The target is an HTH dtxR-type domain-containing protein from the Terrabacteria group. The site is a mostly helical surface where acidic side chains lie among leucines and a few basic residues.

Target sequence: MIKLTPSQEDYLETIYLEAEKNGCAKVTDIAKLLDVKKASVTGALSSLCEKGLINYAPYAPITLTAEGEKEAKKILQRHEVMSVFLKNILHLSEDESTLNACRMEHIMTEEMFSRIKSFSAFIQDYCSKNQDFSRQIENLYK

The starting design is a helical minibinder of 87 residues: DQARELRRVARRFRIFLILYAKDRANGDAADDPDVSARIRAYARILLQLSGDEGFAEVLADEDLSDDEVAERVTKVLDKLFKRLLER

In silico complex, binder last:
Amino acid sequence: MIKLTPSQEDYLETIYLEAEKNGCAKVTDIAKLLDVKKASVTGALSSLCEKGLINYAPYAPITLTAEGEKEAKKILQRHEVMSVFLKNILHLSEDESTLNACRMEHIMTEEMFSRIKSFSAFIQDYCSKNQDFSRQIENLYK
Amino acid sequence: DQARELRRVARRFRIFLILYAKDRANGDAADDPDVSARIRAYARILLQLSGDEGFAEVLADEDLSDDEVAERVTKVLDKLFKRLLER
Repeated sequence: MIKLTPSQEDYLETIYLEAEKNGCAKVTDIAKLLDVKKASVTGALSSLCEKGLINYAPYAPITLTAEGEKEAKKILQRHEVMSVFLKNILHLSEDESTLNACRMEHIMTEEMFSRIKSFSAFIQDYCSKNQDFSRQIENLYK
Repeated sequence: DQARELRRVARRFRIFLILYAKDRANGDAADDPDVSARIRAYARILLQLSGDEGFAEVLADEDLSDDEVAERVTKVLDKLFKRLLER
């Protein structure tokens, strides 16, 4: 279940991306990437550390705990899960899919994302094997 | 709140561009029409939400490769974030 505010999710995701790139994250880089002041970053890092999601100590590199990495990966995947569903299952345009994925990624539960991902994979596979069904779906959206 | 939506889309685009650049540096990214479409979709959405003509200028140049588009929109996006910086 999601226990983080949208802001905290953004911080955790950003830390993950920087750690993947550089081995760790830095306050200055996080501040730039999220377009916030350094003071806001240090407050958010303290909160994430208290939740057991990052390793944070003065003058040391910021890294994720195993649980933090797990949560960050889920957050990172949400936009893509929604984009695939909106584009490939609902046949929305690239612009509609991208915009609505951005709108929806912070408001739904992890169970919802998991079900959407599984349903999308099933339907895509079924459509690839059944042209008549695929055509019926296209006609449904006319 | 349109200002909140602008920030959300801009942030997601920045993340996408970071991942794109990483894939290209590793030689993993072949030209992919879905990636090309996504980059341009973000730019169109941000043009609509922000009015920043930098996105329009990039979109108007149909001769740019995906790498050139990504590089130029990254610069436009960095400038946009500087304008959005406030509390």

All structures and changes in binding described here are computed, and none has been measured. Each step changes binder residues in the current lead, the best design up to that point.

What does A3->R, at the start of helix 1, do?

Prediction: The variant is predicted to bind better and becomes the current lead. Neither side chain holds a lasting contact with the target. Elsewhere binder D78 gains a salt bridge to target K32 while other contacts fade, so the gain has no clear explanation.

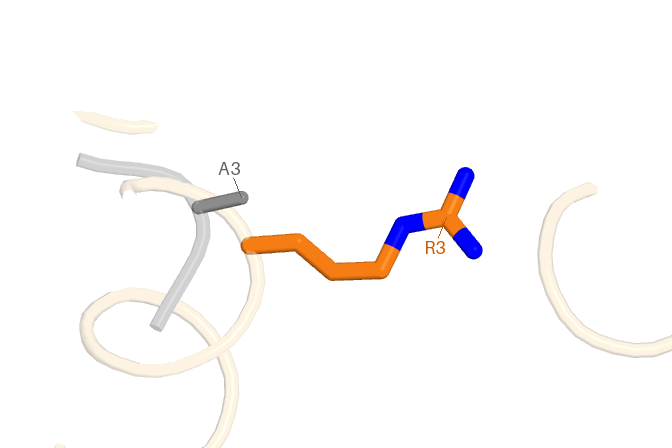
A3->R, with the old side chain gray and the new one orange; target residues, blue in close-ups, are too distant to appear here. These views use one predicted model apiece and draw its polar contacts as dashes; the description keeps to bonds found in a majority of the models.

How does R14->L, further along helix 1, fare?

Prediction: It comes out far behind in the prediction. The arginine rests against target L33 and pairs with target D35, whereas the leucine variant cannot be placed reliably. A long side chain with a polar tip may suit this meeting of helix and loop.

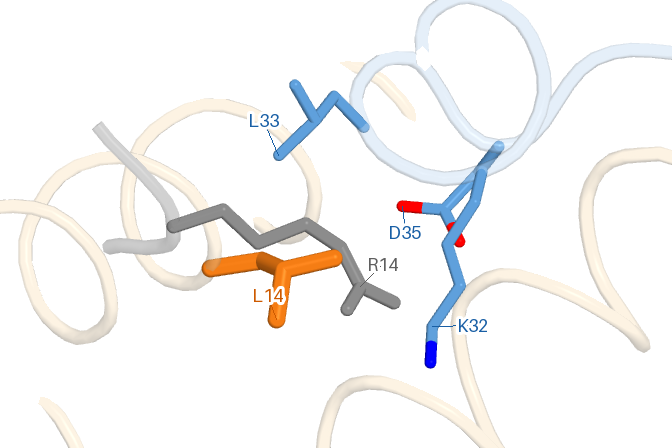
R14->L laid onto the earlier pose, beside target K32, L33 and D35.

What follows from R38->H in helix 2?

Prediction: Predicted affinity is lower. Arginine forms salt bridges with target E80 and E94, while histidine makes hydrogen bonds to target E94 and T98. The shorter, mostly neutral ring probably matches these acids less well.

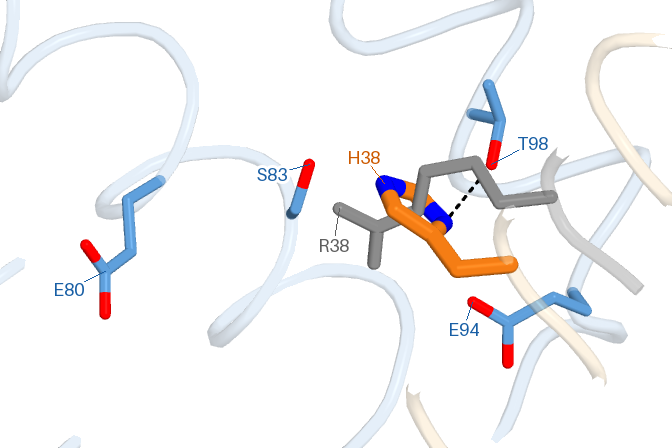
R38->H with target E80, S83, E94 and T98.

What happens with R12->P, in the middle of helix 1?

Prediction: The design is predicted to bind much worse. Proline still touches target H79 and C102, but the salt bridges to target E13 and E105 are gone. It may also distort the helix.

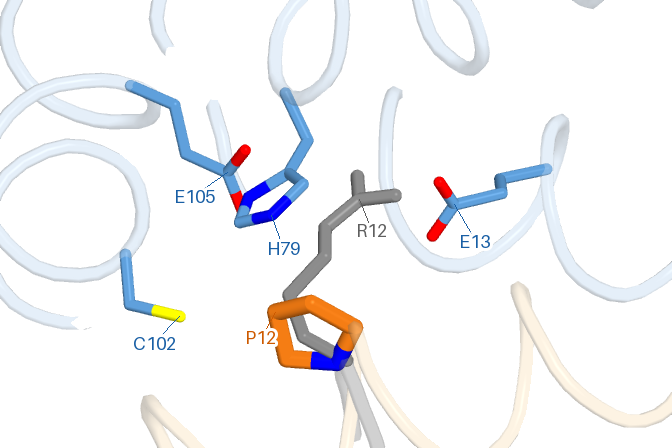
R12->P with target E13, H79, C102 and E105.

And R7->I + R12->K?

Prediction: The pair is predicted to be harmful. Lysine keeps the bridges to target E13 and E105 but no longer lies against H79, and isoleucine gives up a hydrogen bond to the backbone of target D35. Either loss could be responsible.

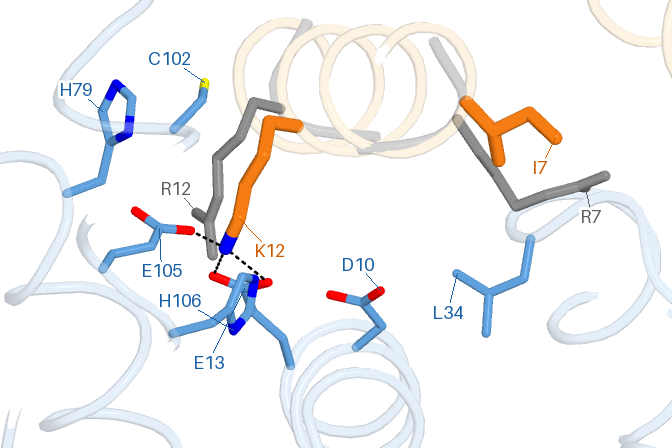
R7->I + R12->K, with target residues including E13, H79, C102 and E105.

Where does R12->A leave the design?

Prediction: It is far less likely to bind, by the model, which finds no dependable arrangement for the complex. Alanine favors helices, so the likely cause is the missing long, charged side chain. That would also help explain the proline result.

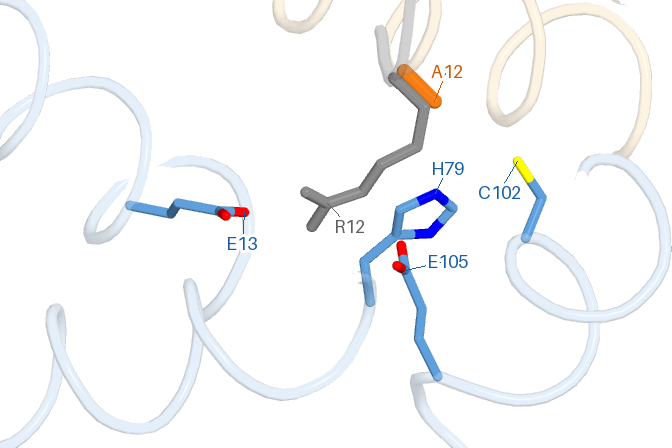
R12->A laid onto the earlier pose, near target E13, H79, C102 and E105.

What comes of E5->W + L19->I, both in helix 1?

Prediction: Predicted affinity is much lower. Tryptophan spreads over target L99, C102 and R103 but cannot make glutamate's salt bridge to R103. Isoleucine loses a faint touch on target L17. The lost charge pair is a plausible cause, though the two changes are not separated.

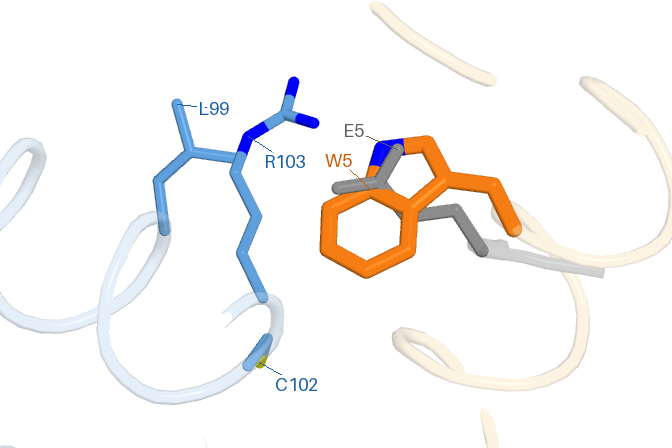
E5->W, the old binder laid onto the new pose, with target L99, C102 and R103.

How about R8->V + R44->H?

Prediction: This step comes out behind in the prediction. Valine preserves the contact with target C102. In helix 2, histidine replaces the salt bridge to target D95 with a hydrogen bond, which may offer less attraction.

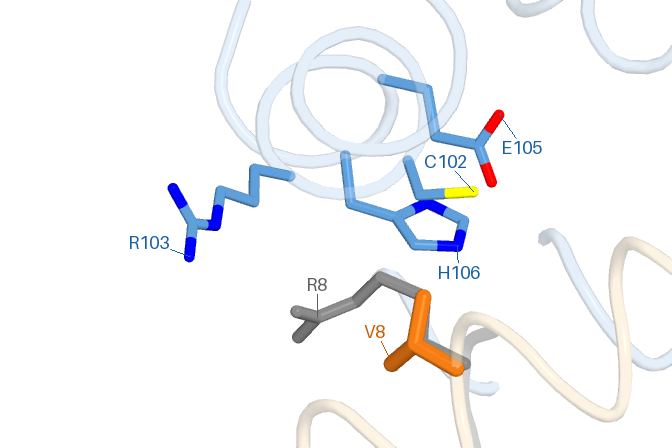
R8->V with target C102, R103, E105 and H106.

What is the effect of E5->M + Y42->Q?

Prediction: The variant is predicted to bind far worse, and its position on the target is uncertain. It removes both the acid that pairs with target R103 and the ring that sits on target T98. Their shares of the damage are unknown.

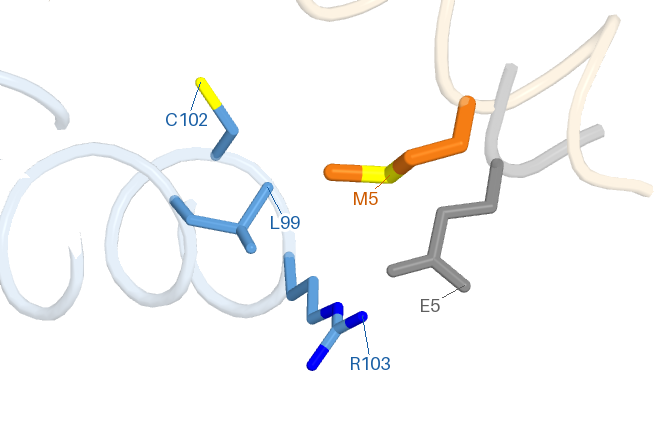
E5->M with target L99, C102 and R103.

How does R14->Y + R38->H compare with the current lead?

Prediction: It falls far behind in the prediction, with no trustworthy model of the complex. The replaced arginines contact target L33 and D35, and target E80 and E94, respectively. Since R38->H alone costs less, the tyrosine probably adds harm, as leucine does at that position.

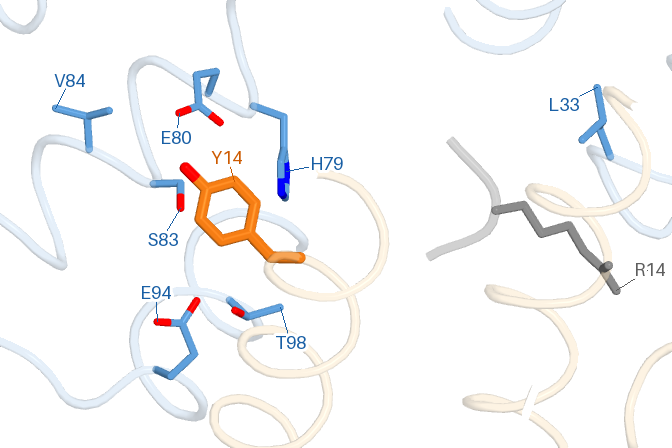
R14->Y, the variant laid onto the earlier pose, with target residues including L33, E80 and E94.

What does R44->H do alone?

Prediction: It is predicted to be harmful. Histidine only grazes target D95, where arginine forms a salt bridge, suggesting that reach and charge matter here. This change could account for the earlier result with R8->V, leaving valine's own effect unclear.

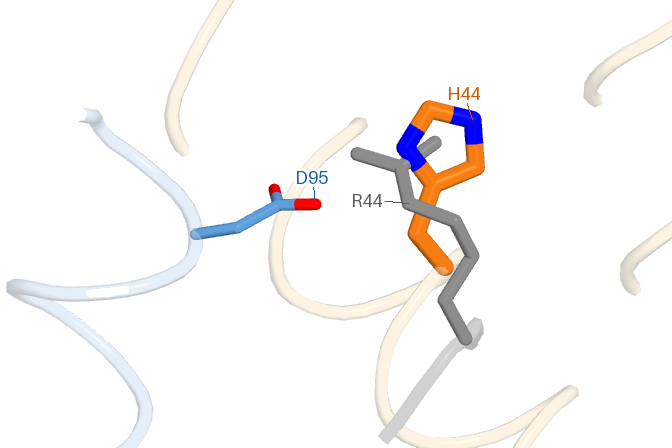
R44->H with target D95.

What about Y42->F + L85->A, in helices 2 and 4?

Prediction: Predicted affinity is higher, and both changes join A3->R in the current lead. Phenylalanine keeps tyrosine's contact with target T98 and also settles against H79, perhaps fitting better without the hydroxyl. Alanine merely brushes target D35, whereas leucine leans on D35 and V36. Elsewhere binder R7 pairs with target D35 in place of binder R14, and binder R11 gains a hydrogen bond to target T14. Neither change can take the credit alone.

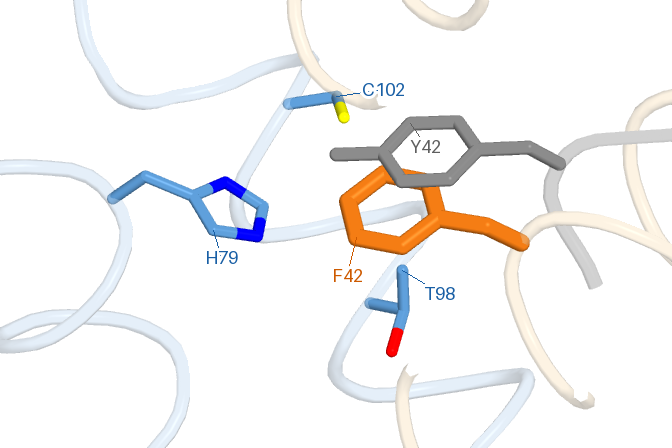
Y42->F with target H79, T98 and C102.

What does I18->L in helix 1 bring?

Prediction: The design is predicted to bind worse. Leucine reaches target L17, while isoleucine has no persistent partner on the target. The contacts do not explain the drop, a reminder that an added contact need not help.

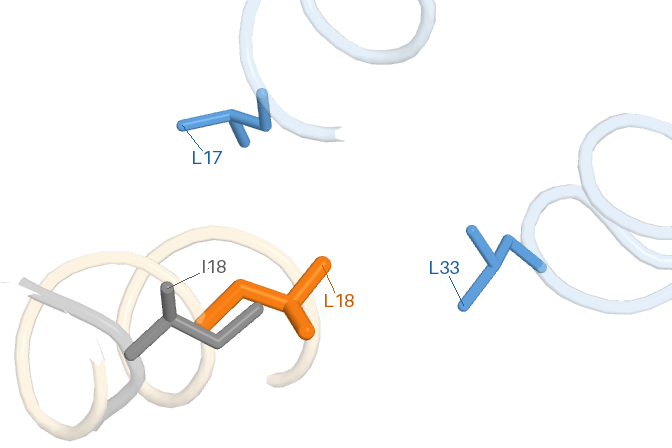
I18->L with target L17 and L33.

How does R12->Q + R38->K turn out?

Prediction: It is less likely to bind, by the model. Glutamine makes a hydrogen bond to target E105 in place of the salt bridges to E13 and E105. Lysine, though positive, leaves target E80 and E94 for hydrogen bonds to H79 and S83. Lost charge pairing at either position may be the cause.

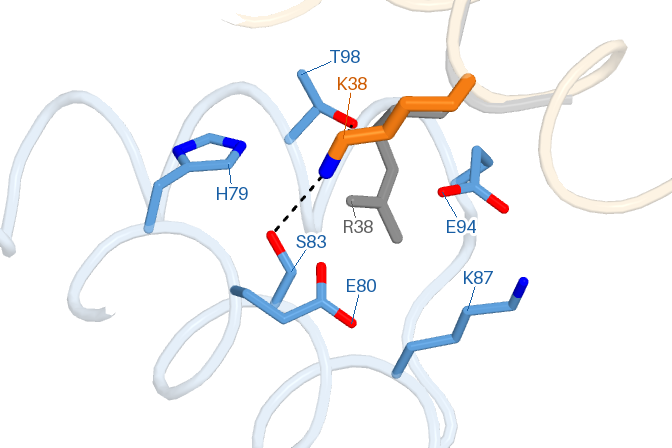
R38->K, with target residues including H79, E80, S83 and E94.

And R11->S + R38->H?

Prediction: The combination is predicted to be very harmful, and the binder shifts on the target. Serine keeps none of arginine's contacts with target D10, E13, T14 and L34, and histidine again lacks the bridges to target E80 and E94. R38->H alone is milder, albeit in an earlier lead, so losing binder R11 probably matters.

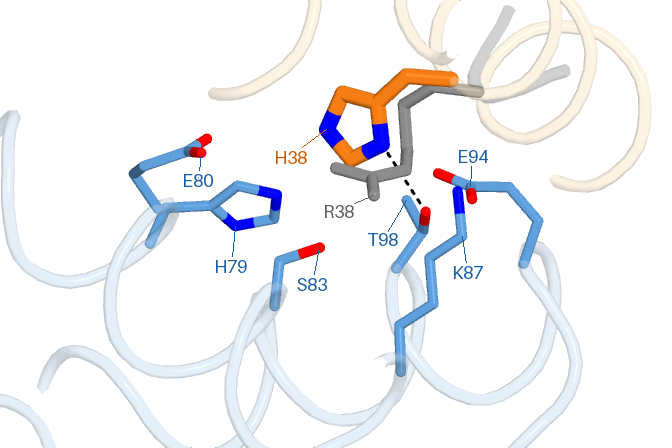
R38->H, with target residues including E80, K87, E94 and T98.

What happens when helix 1 takes I15->F?

Prediction: Predicted affinity is far lower, and the model cannot settle on a placement. Isoleucine nestles against target E13 and L17, in a space that may be too tight for an aromatic ring.

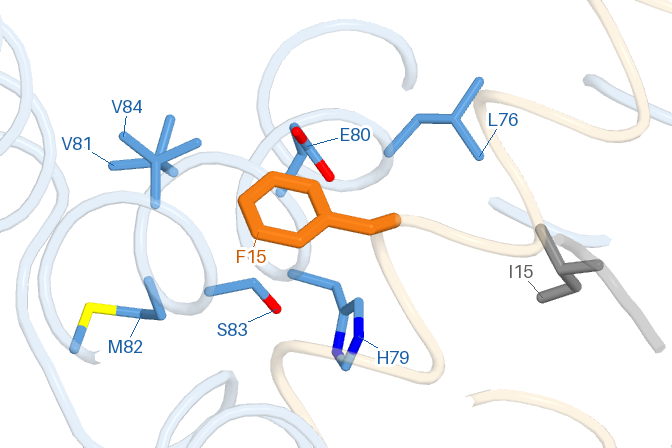
I15->F laid onto the earlier pose, with target residues including L76, H79, E80 and S83.

How does I18->L + K82->D fare?

Prediction: The pair is predicted to be harmless, leaving binding about the same, and is not carried forward. Leucine makes no lasting target contact this time. In helix 4, aspartate forms a salt bridge with target K32, where lysine has no partner. That may offset the cost of I18->L, but K82->D is not tested alone.

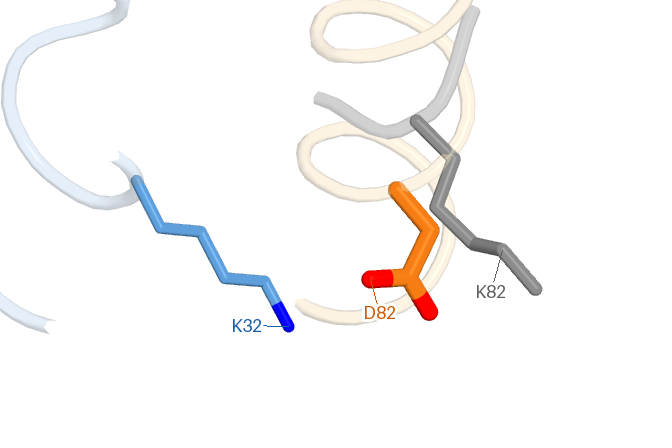
K82->D with target K32.

The best design carries A3->R + Y42->F + L85->A. Its interface is modelled with confidence, and it is predicted to bind far better than the starting design.

Its sequence: DQRRELRRVARRFRIFLILYAKDRANGDAADDPDVSARIRAFARILLQLSGDEGFAEVLADEDLSDDEVAERVTKVLDKLFKRLAER

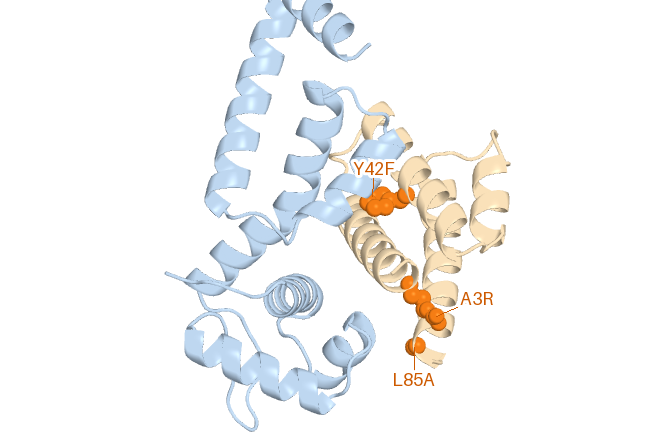
The final complex, target pale blue and binder pale orange, with the side chains from A3->R + Y42->F + L85->A as orange spheres.

The predictions favor a binder whose first two helices meet the target's acids with long, positive side chains. Binder R12 pairs with target E13 and E105, binder R38 with target E80 and E94, and binder R44 with target D95. Paired changes give less direct support to binder R11, facing target D10 and E13, and to the acidic binder E5, facing target R103. Arginine is also preferred at binder position 14, beside target L33, and at position 3, for reasons the contacts do not show.

Among these charges, the predictions favor closely fitted nonpolar groups: binder I15 against target E13 and L17, and binder F42 against target H79 and T98, the latter tested only alongside a small residue at binder position 85. They argue against exchanging the interface arginines for shorter or neutral residues, putting proline at binder position 12, or placing a bulky ring at position 15.